# Editing a minibinder against a streptococcal monooxygenase

The target was an antibiotic biosynthesis monooxygenase from Streptococcus, or possibly one domain of it. The site combined a helical stretch, bearing both hydrophobic and polar side chains, with neighboring strands.

Target sequence: MNQLSQAPIIRLFNLSIDPTSQYQFSAVGRENLLASLEKEEGTLFMATCHLPGQKGMKLVYEIYQDQAAYEKHVSSEHFQAFASYAGQSVRERQVISLQAELLFEKEGKKAIDTANEYSIRLAKITVKKEDACQFRDIVAIEMEKAVQVEEGVISLFAARDQSQLNQWYFFEIYQDEKAYLSHIETEHFKTYIRDAAQFVGDKQLNVLSGELVISQGGLSYQTQ

Starting minibinder, 63 residues: GMSEEEKLDLYYSVYFQYYIAGVPDDVIVRIIRKIVDKNGETEEFFNKVVSYLNELKRELPRD

Backbone model:
């Protein structure tokens, strides 16, 4: 169990990669993730995904225990190798710093090389800033229950854009599509939908193609 | 030997790589500080690097 008493650092990246560089970018990125898992206890989670059918449209999600862990990571040789290639191959980038709200994750250190077989989703949901606490309390019950009782629910992370506190991001990993479909039929999911409906504005749902997921495992955090 | 101008351009190249990789400016400056110190350069030279980087940042693509 990696239960956190303080908010971790969460970074979300949208990257457009030069088509001629896509495979090498992925190879260097893979080395960066695997070395991070091995060498950096404070690099808690990293996932590289892309939009379905668009390998050059990368989405990267990262969780670090604290500022010191983040700086250790970006000062590493494996990150420097990645950054050097990124400087040659990334055409556009958007970096979103997220404020952690709720993090729940199955136990067990893991490197998921077959991440494309998992159901990975990023949901972007608008919730008014003044409703954040009520919405979070409702969601916390659902997310904690899901990770506890559903074998196929691997990671559920809720966070807000630090520059737009009405914008919530849910990063979700399910063992496969069947696990996702089972999840949305549970009573705890239906209760969440019913109870949260009054707070939810716009929704955007993105199904992602996973490339590699690394995690120290058992991540647990609830904002106070 | 590398001229001062060539050294400054090298540090800008390092800055650019980290910037594109999404590292915040203050963290990049700390990384560069460590590199400059490891290379035995002076505080005066580090200040020149920072000034040079600040001048060139205005030309970077947004986001």
């Amino acid at each position: 169990m990696n239960q956190l008493s303080q908010a971790p650092i969460i970074r979300l990246f949208n990257l457009s990669i030069d088509p001629t560089s896509q495979y090498q970018f992925s190879a260097v990125g893979r080395e960066n993730l695997l070395a991070s898992l091995e060498k950096e206890e404070g690099t808690l989670f990293m996932a590289t995904c892309h939009l379905p059918g668009q390998k050059g449209m990368k989405l990267v999600y990262e969780i670090y225990q604290d500022q010191a862990a983040y700086e250790k990571h970006v000062s590493s040789e494996h990150f420097q190798a990645f950054a050097s290639y990124a400087g040659q191959s990334v055409r556009e980038r958007q970096v979103i710093s997220l404020q952690a709200e709720l993090l729940f994750e199955k136990e067990g250190k893991k490197a998921i090389d077959t991440a494309n077989e998992y159901s990975i989703r990023l949901a972007k949901i608008t919730v008014k800033k003044e409703d954040a606490c009520q919405f979070r309390d409702i969601v916390a019950i659902e997310m904690e229950k899901a990770v506890q009782v559903e074998e196929g629910v691997i990671s559920l992370f809720a966070a807000r854009d630090q520059s737009q506190l009405n914008q919530w991001y849910f990063f979700e990993i399910y063992q496969d599509e069947k696990a996702y479909l089972s999840h949305i039929e549970t009573e705890h999911f239906k209760t969440y939908i019913r109870d949260a409906a009054q707070f939810v504005g716009d929704k955007q749902l993105n199904v992602l193609s996973g490339e590699l997921v690394i995690s120290q495992g058992g991540l647990s955090y609830q904002t106070q | 030997g590398m001229s001062e101008e060539e050294k400054l351009d090298l540090y800008y190249s390092v800055y650019f790589q980290y910037y594109i990789a999404g590292v915040p400016d203050d963290v990049i400056v700390r990384i560069i500080r460590k590199i400059v110190d490891k290379n035995g350069e002076t505080e005066e030279f580090f200040n020149k690097v920072v000034s040079y980087l600040n001048e060139l940042k205005r030309e970077l693509p947004r986001d």

All structures here were predicted, and the binding outcomes were computed from them rather than measured.

Initially, the binder's first helix rested Y18 and A21 against target F79 and A83. A loop crossed target Y70 and V74, and R30 in the second helix formed a salt bridge with target E71. Each step edited the best design so far, called the working design.

## Step 1: F16L

The F16L variant's predicted engagement with the target remained about steady. Binder F16, in the first helix, only grazed target G87, and leucine found no lasting contact. In this pose there was apparently little to lose, and the working design kept phenylalanine.

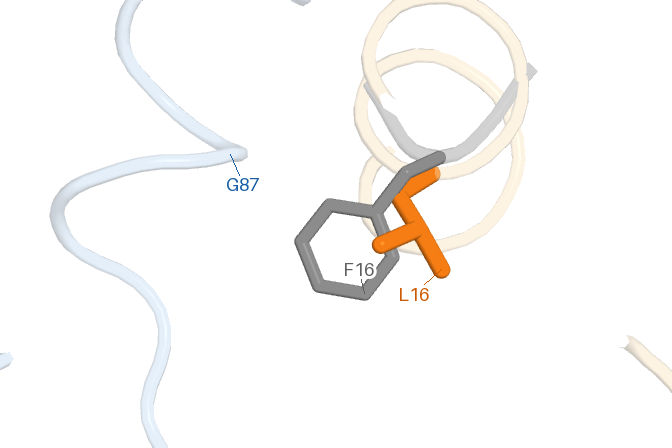
F16L beside target G87, with the old side chain in gray, the new one in orange and target residues in blue. Each close-up shows one of several predicted models, with close polar atoms joined by dashes; the text goes by what most predictions agree on, which may be fewer bonds.

## Step 2: A21Y

The predicted outcome for A21Y was a large gain of affinity. At the end of the first helix, alanine had touched target F79 and A83. Tyrosine reached target F13, E62, Y70, V74 and F79, and hydrogen-bonded to E62 and Y64. Its ring probably filled a largely aromatic pocket while its hydroxyl found polar partners.

The pose also shifted. Binder Y18 left target F79, binder D9 and Y12 met target S84, and binder F16 now lay against the target's helical stretch. This became the working design.

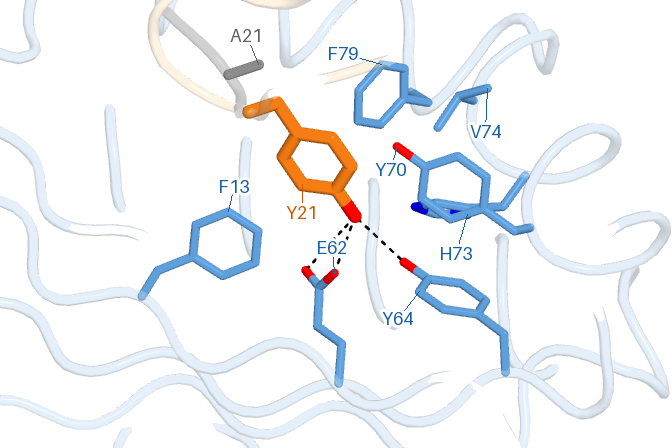
A21Y among target F13, E62, Y64, Y70, V74 and F79.

## Step 3: V23R/P24M

Computed affinity following V23R/P24M turned out far lower. In the binder's loop, V23 had rested on target V74, while P24 brushed target Y70. The variant could not be placed reliably and was dropped. A bulky charge beside hydrophobic residues or the loss of proline's rigidity could have been responsible.

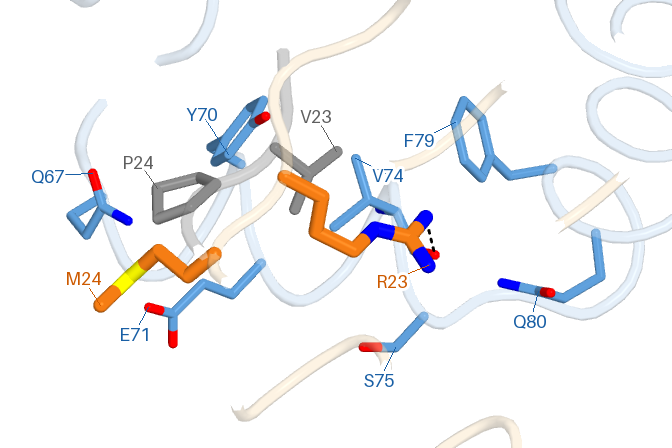
V23R/P24M near target Y70, E71 and V74.

## Step 4: F16Q/Q17S

For F16Q/Q17S, the predicted binding verdict was strongly unfavorable. Since the pose shift, binder F16 had covered target F79, F82, A83, A86 and G87, while binder Q17 touched target F79 and hydrogen-bonded to Q80. No dependable pose emerged, and neither edit was kept. Losing a ring from that hydrophobic patch was a plausible cause, though shortening residue 17 may also have mattered.

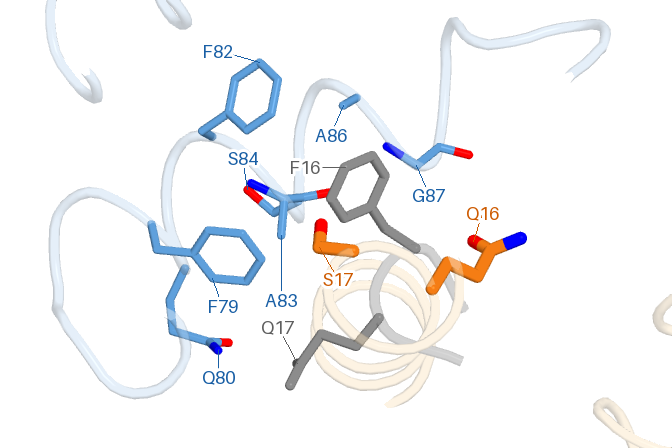
F16Q/Q17S laid onto the earlier pose, beside target F79, Q80, F82 and A83.

## Step 5: Q17M/K34L

With Q17M/K34L, modelled engagement with the target intensified. Binder M17 gave up glutamine's hydrogen bond to target Q80 but nestled against both F79 and Q80. In the second helix, binder residue 34 only skimmed target S75 before and after. Flexible, nonpolar methionine may have suited the nearby aromatic ring, but neither edit was tested alone. Both entered the working design.

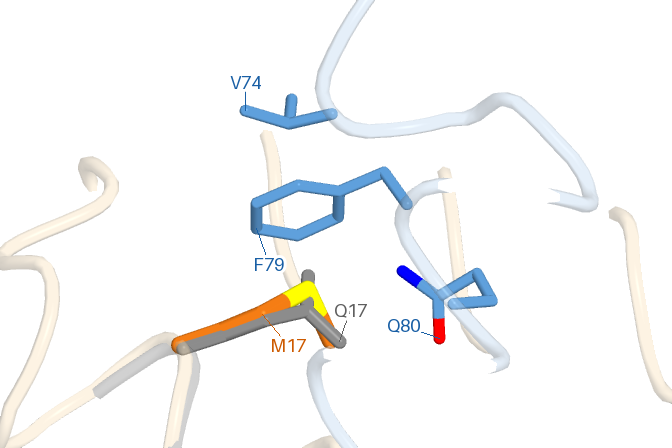
Q17M beside target V74, F79 and Q80.

## Step 6: S13N

For S13N, the prediction was a large loss of affinity. Binder S13, in the first helix, had hydrogen-bonded to target Q80 and sat against A83 and S84. The variant's placement was uncertain, perhaps because asparagine was too large for this close approach between helices. Serine stayed.

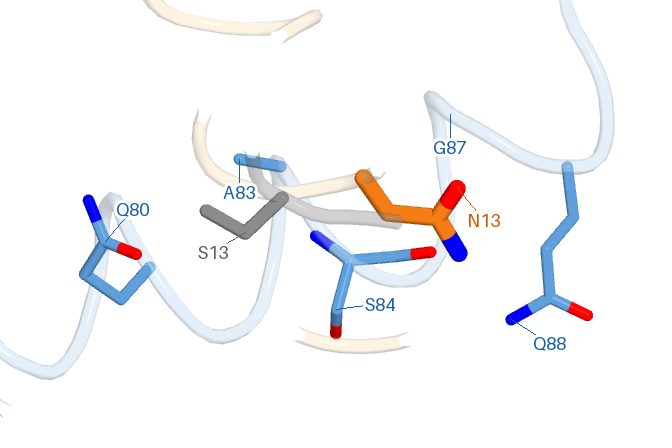
S13N laid onto the earlier pose, near target Q80, A83 and S84.

## Step 7: D9K

Predicted affinity after D9K came out essentially unchanged. Either side chain at this first-helix position leaned on target S84, suggesting that charge mattered little there. The working design retained aspartate.

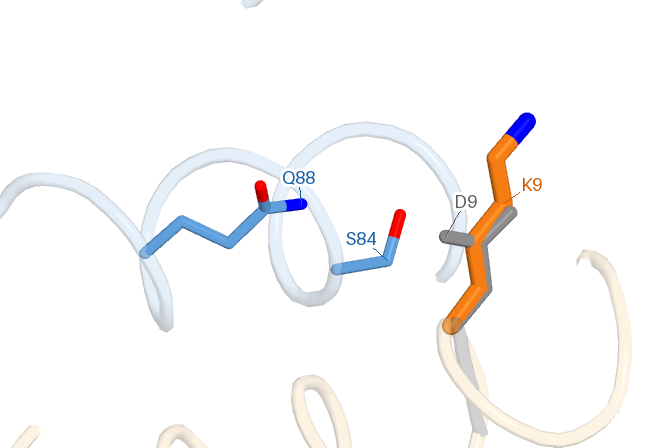
D9K beside target S84 and Q88.

## Step 8: Y12M/I20L

The computed verdict on binding for Y12M/I20L was strongly unfavorable. In the first helix, Y12 had lain against target S84 and Q88, and I20 against target V90 and R93. The variant had no trustworthy pose and was set aside. Either removing the ring or moving the branch point of residue 20 might have spoiled the fit.

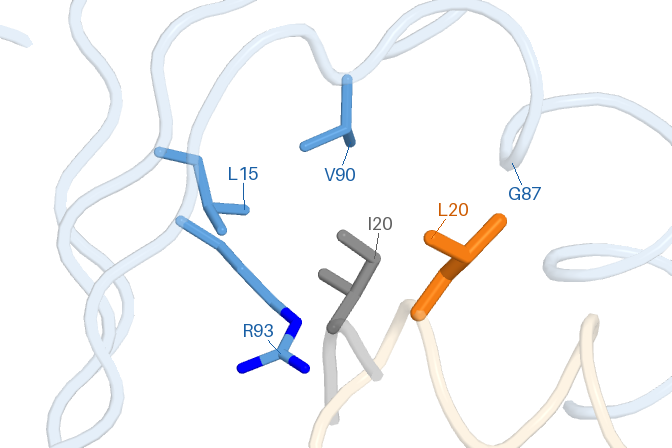
I20L among target L15, G87, V90 and R93.

## Step 9: Y21Q

The Y21Q variant's expected engagement faded sharply. Binder Y21 had filled its pocket, hydrogen-bonding to target E62 and Y64 and making a backbone hydrogen bond with R11. Glutamine gave no reliable pose. It can form hydrogen bonds too, but presumably lacked the reach and broad surface of tyrosine, which stayed.

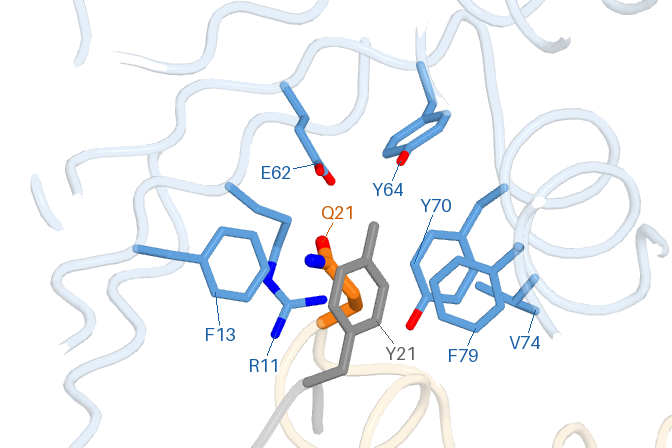
Y21Q laid onto the earlier pose, among target F13, E62, Y64, Y70 and F79.

## Step 10: I20Y/R30K

The predicted result of I20Y/R30K was a loss of affinity. Binder Y20 spread beyond isoleucine's contacts, touching target V90 through R93 and hydrogen-bonding to the backbone of V90 and R91. However, binder K30 lost arginine's salt bridge with target E71, and binder P24 slipped off target Y70. Those losses may have outweighed the additions, or tyrosine itself may have fitted poorly. Neither edit was kept.

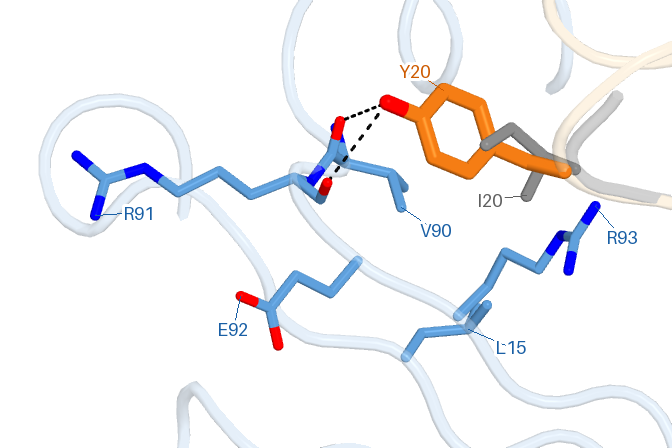
I20Y beside target V90, R91, E92 and R93.

## Step 11: V23A

Modelled affinity following V23A turned out far lower. The loop valine had only brushed target Y70 and V74, and alanine still grazed Y70, so the local contacts explained little. Elsewhere, binder M17 gained contact with target V74, while binder Y21 lost its packing against target E62. Valine may have supported the loop and helped position that tyrosine. It was retained.

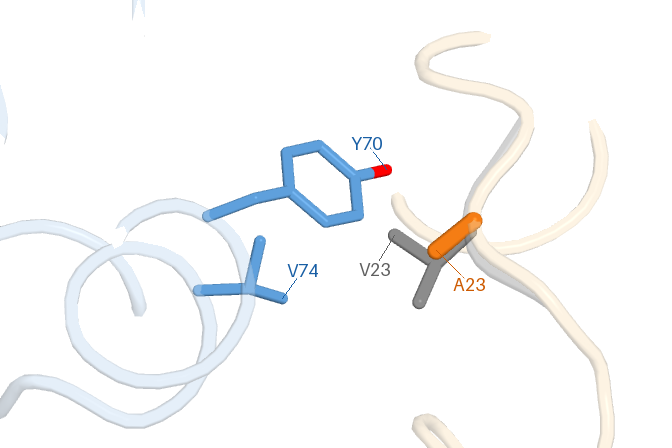
V23A near target Y70 and V74.

## Step 12: Y21S

For Y21S, the modelled binding verdict was strongly unfavorable. With serine replacing the pocket tyrosine, the binder found no convincing placement. Serine kept a hydroxyl but was probably too short to carry it to target E62 and Y64 or fill the space between. The edit was discarded.

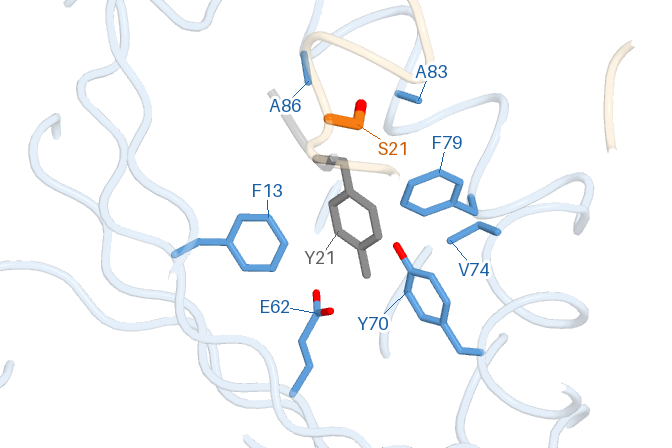
Y21S with target F13, E62, Y70, V74 and F79.

## Step 13: Y21K/I35T

Predicted engagement faded with Y21K/I35T. Binder K21 still touched target F13 and F79, hydrogen-bonded to Y64 and added a salt bridge with E62, but no longer met Y70 or V74. In the second helix, T35 lost isoleucine's contact with target Q80, and binder P24 also left target Y70. Lysine's long chain and charged tip seemed to imitate tyrosine in part, although the two edits' costs could not be separated. The working design stood.

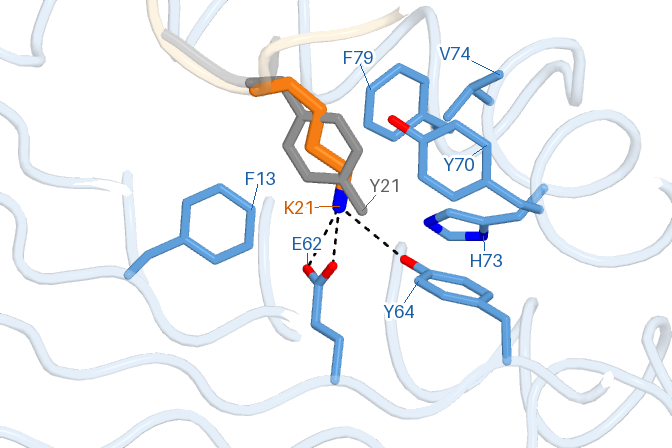
Y21K among target F13, E62, Y64 and F79.

## Step 14: Y12Q/M17L

The computed outcome for Y12Q/M17L was a large loss of affinity. Binder Q12 preserved tyrosine's contacts with target S84 and Q88, while binder L17 kept target F79 but lost Q80. Binder P24 again left target Y70. These modest changes did not readily explain so large a drop, and neither edit was carried forward.

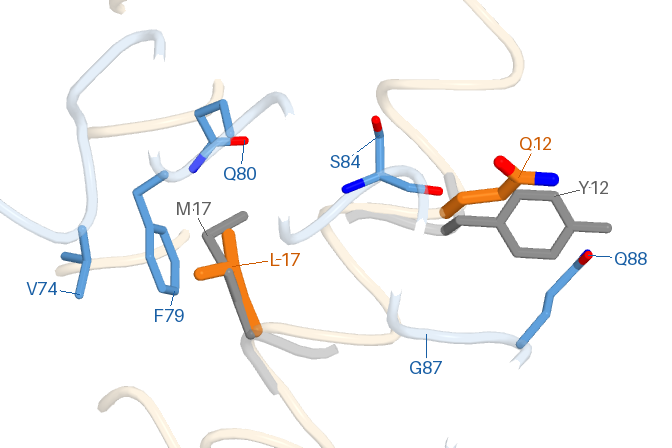
Y12Q/M17L beside target F79, Q80, S84 and Q88.

## Step 15: S13L/Y21D

Expected affinity after S13L/Y21D came out far lower. Binder L13 touched target Q80 but lost serine's hydrogen bond and its contacts with A83 and S84. Binder D21 hydrogen-bonded to target Y70, yet gave up most of tyrosine's packing and put a negative charge near target E62. Crowding and charge repulsion could both have contributed. The variant was dropped.

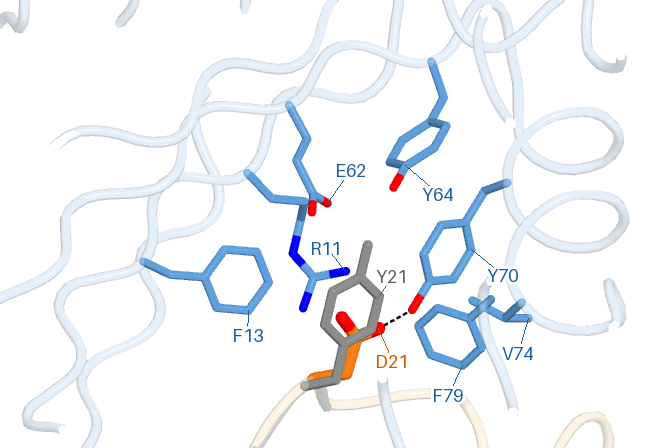
Y21D among target R11, F13, E62 and Y70.

## The final design: Q17M/A21Y/K34L

The best design overall came from step 5 and carried Q17M/A21Y/K34L. It was predicted to bind far better than the start, with a confidently modelled interface.

Final sequence: GMSEEEKLDLYYSVYFMYYIYGVPDDVIVRIIRLIVDKNGETEEFFNKVVSYLNELKRELPRD

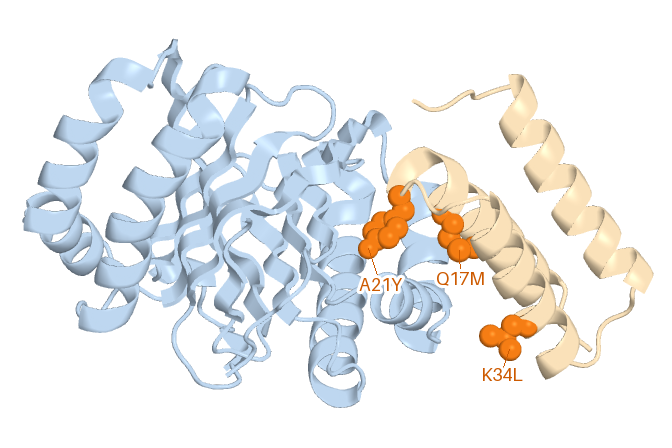
The final complex, with the target in pale blue, the binder in pale orange and the Q17M/A21Y/K34L side chains as orange spheres.

## What this target wants from a binder

Above all, the predictions favored tyrosine at binder position 21, with its ring among target F13, Y70, V74 and F79 and its hydroxyl reaching E62 and Y64. Alanine, glutamine and serine fared far worse, as did a pair of edits that included aspartate.

Along the first helix, the favored design placed a small serine at 13 beside target Q80, phenylalanine at 16 and methionine at 17 around target F79, and isoleucine at 20 against target V90 and R93. Binder Y12 covered target S84 and Q88, while binder R30 and K38 formed salt bridges with target E71 and E77. Of these, only S13 was supported by a single edit in the final pose; the rest relied on paired edits or contacts alone.

The predictions tolerated a charge reversal at binder position 9, but argued against enlarging S13, removing the ring at 21 or replacing loop residue V23, however lightly it touched the target.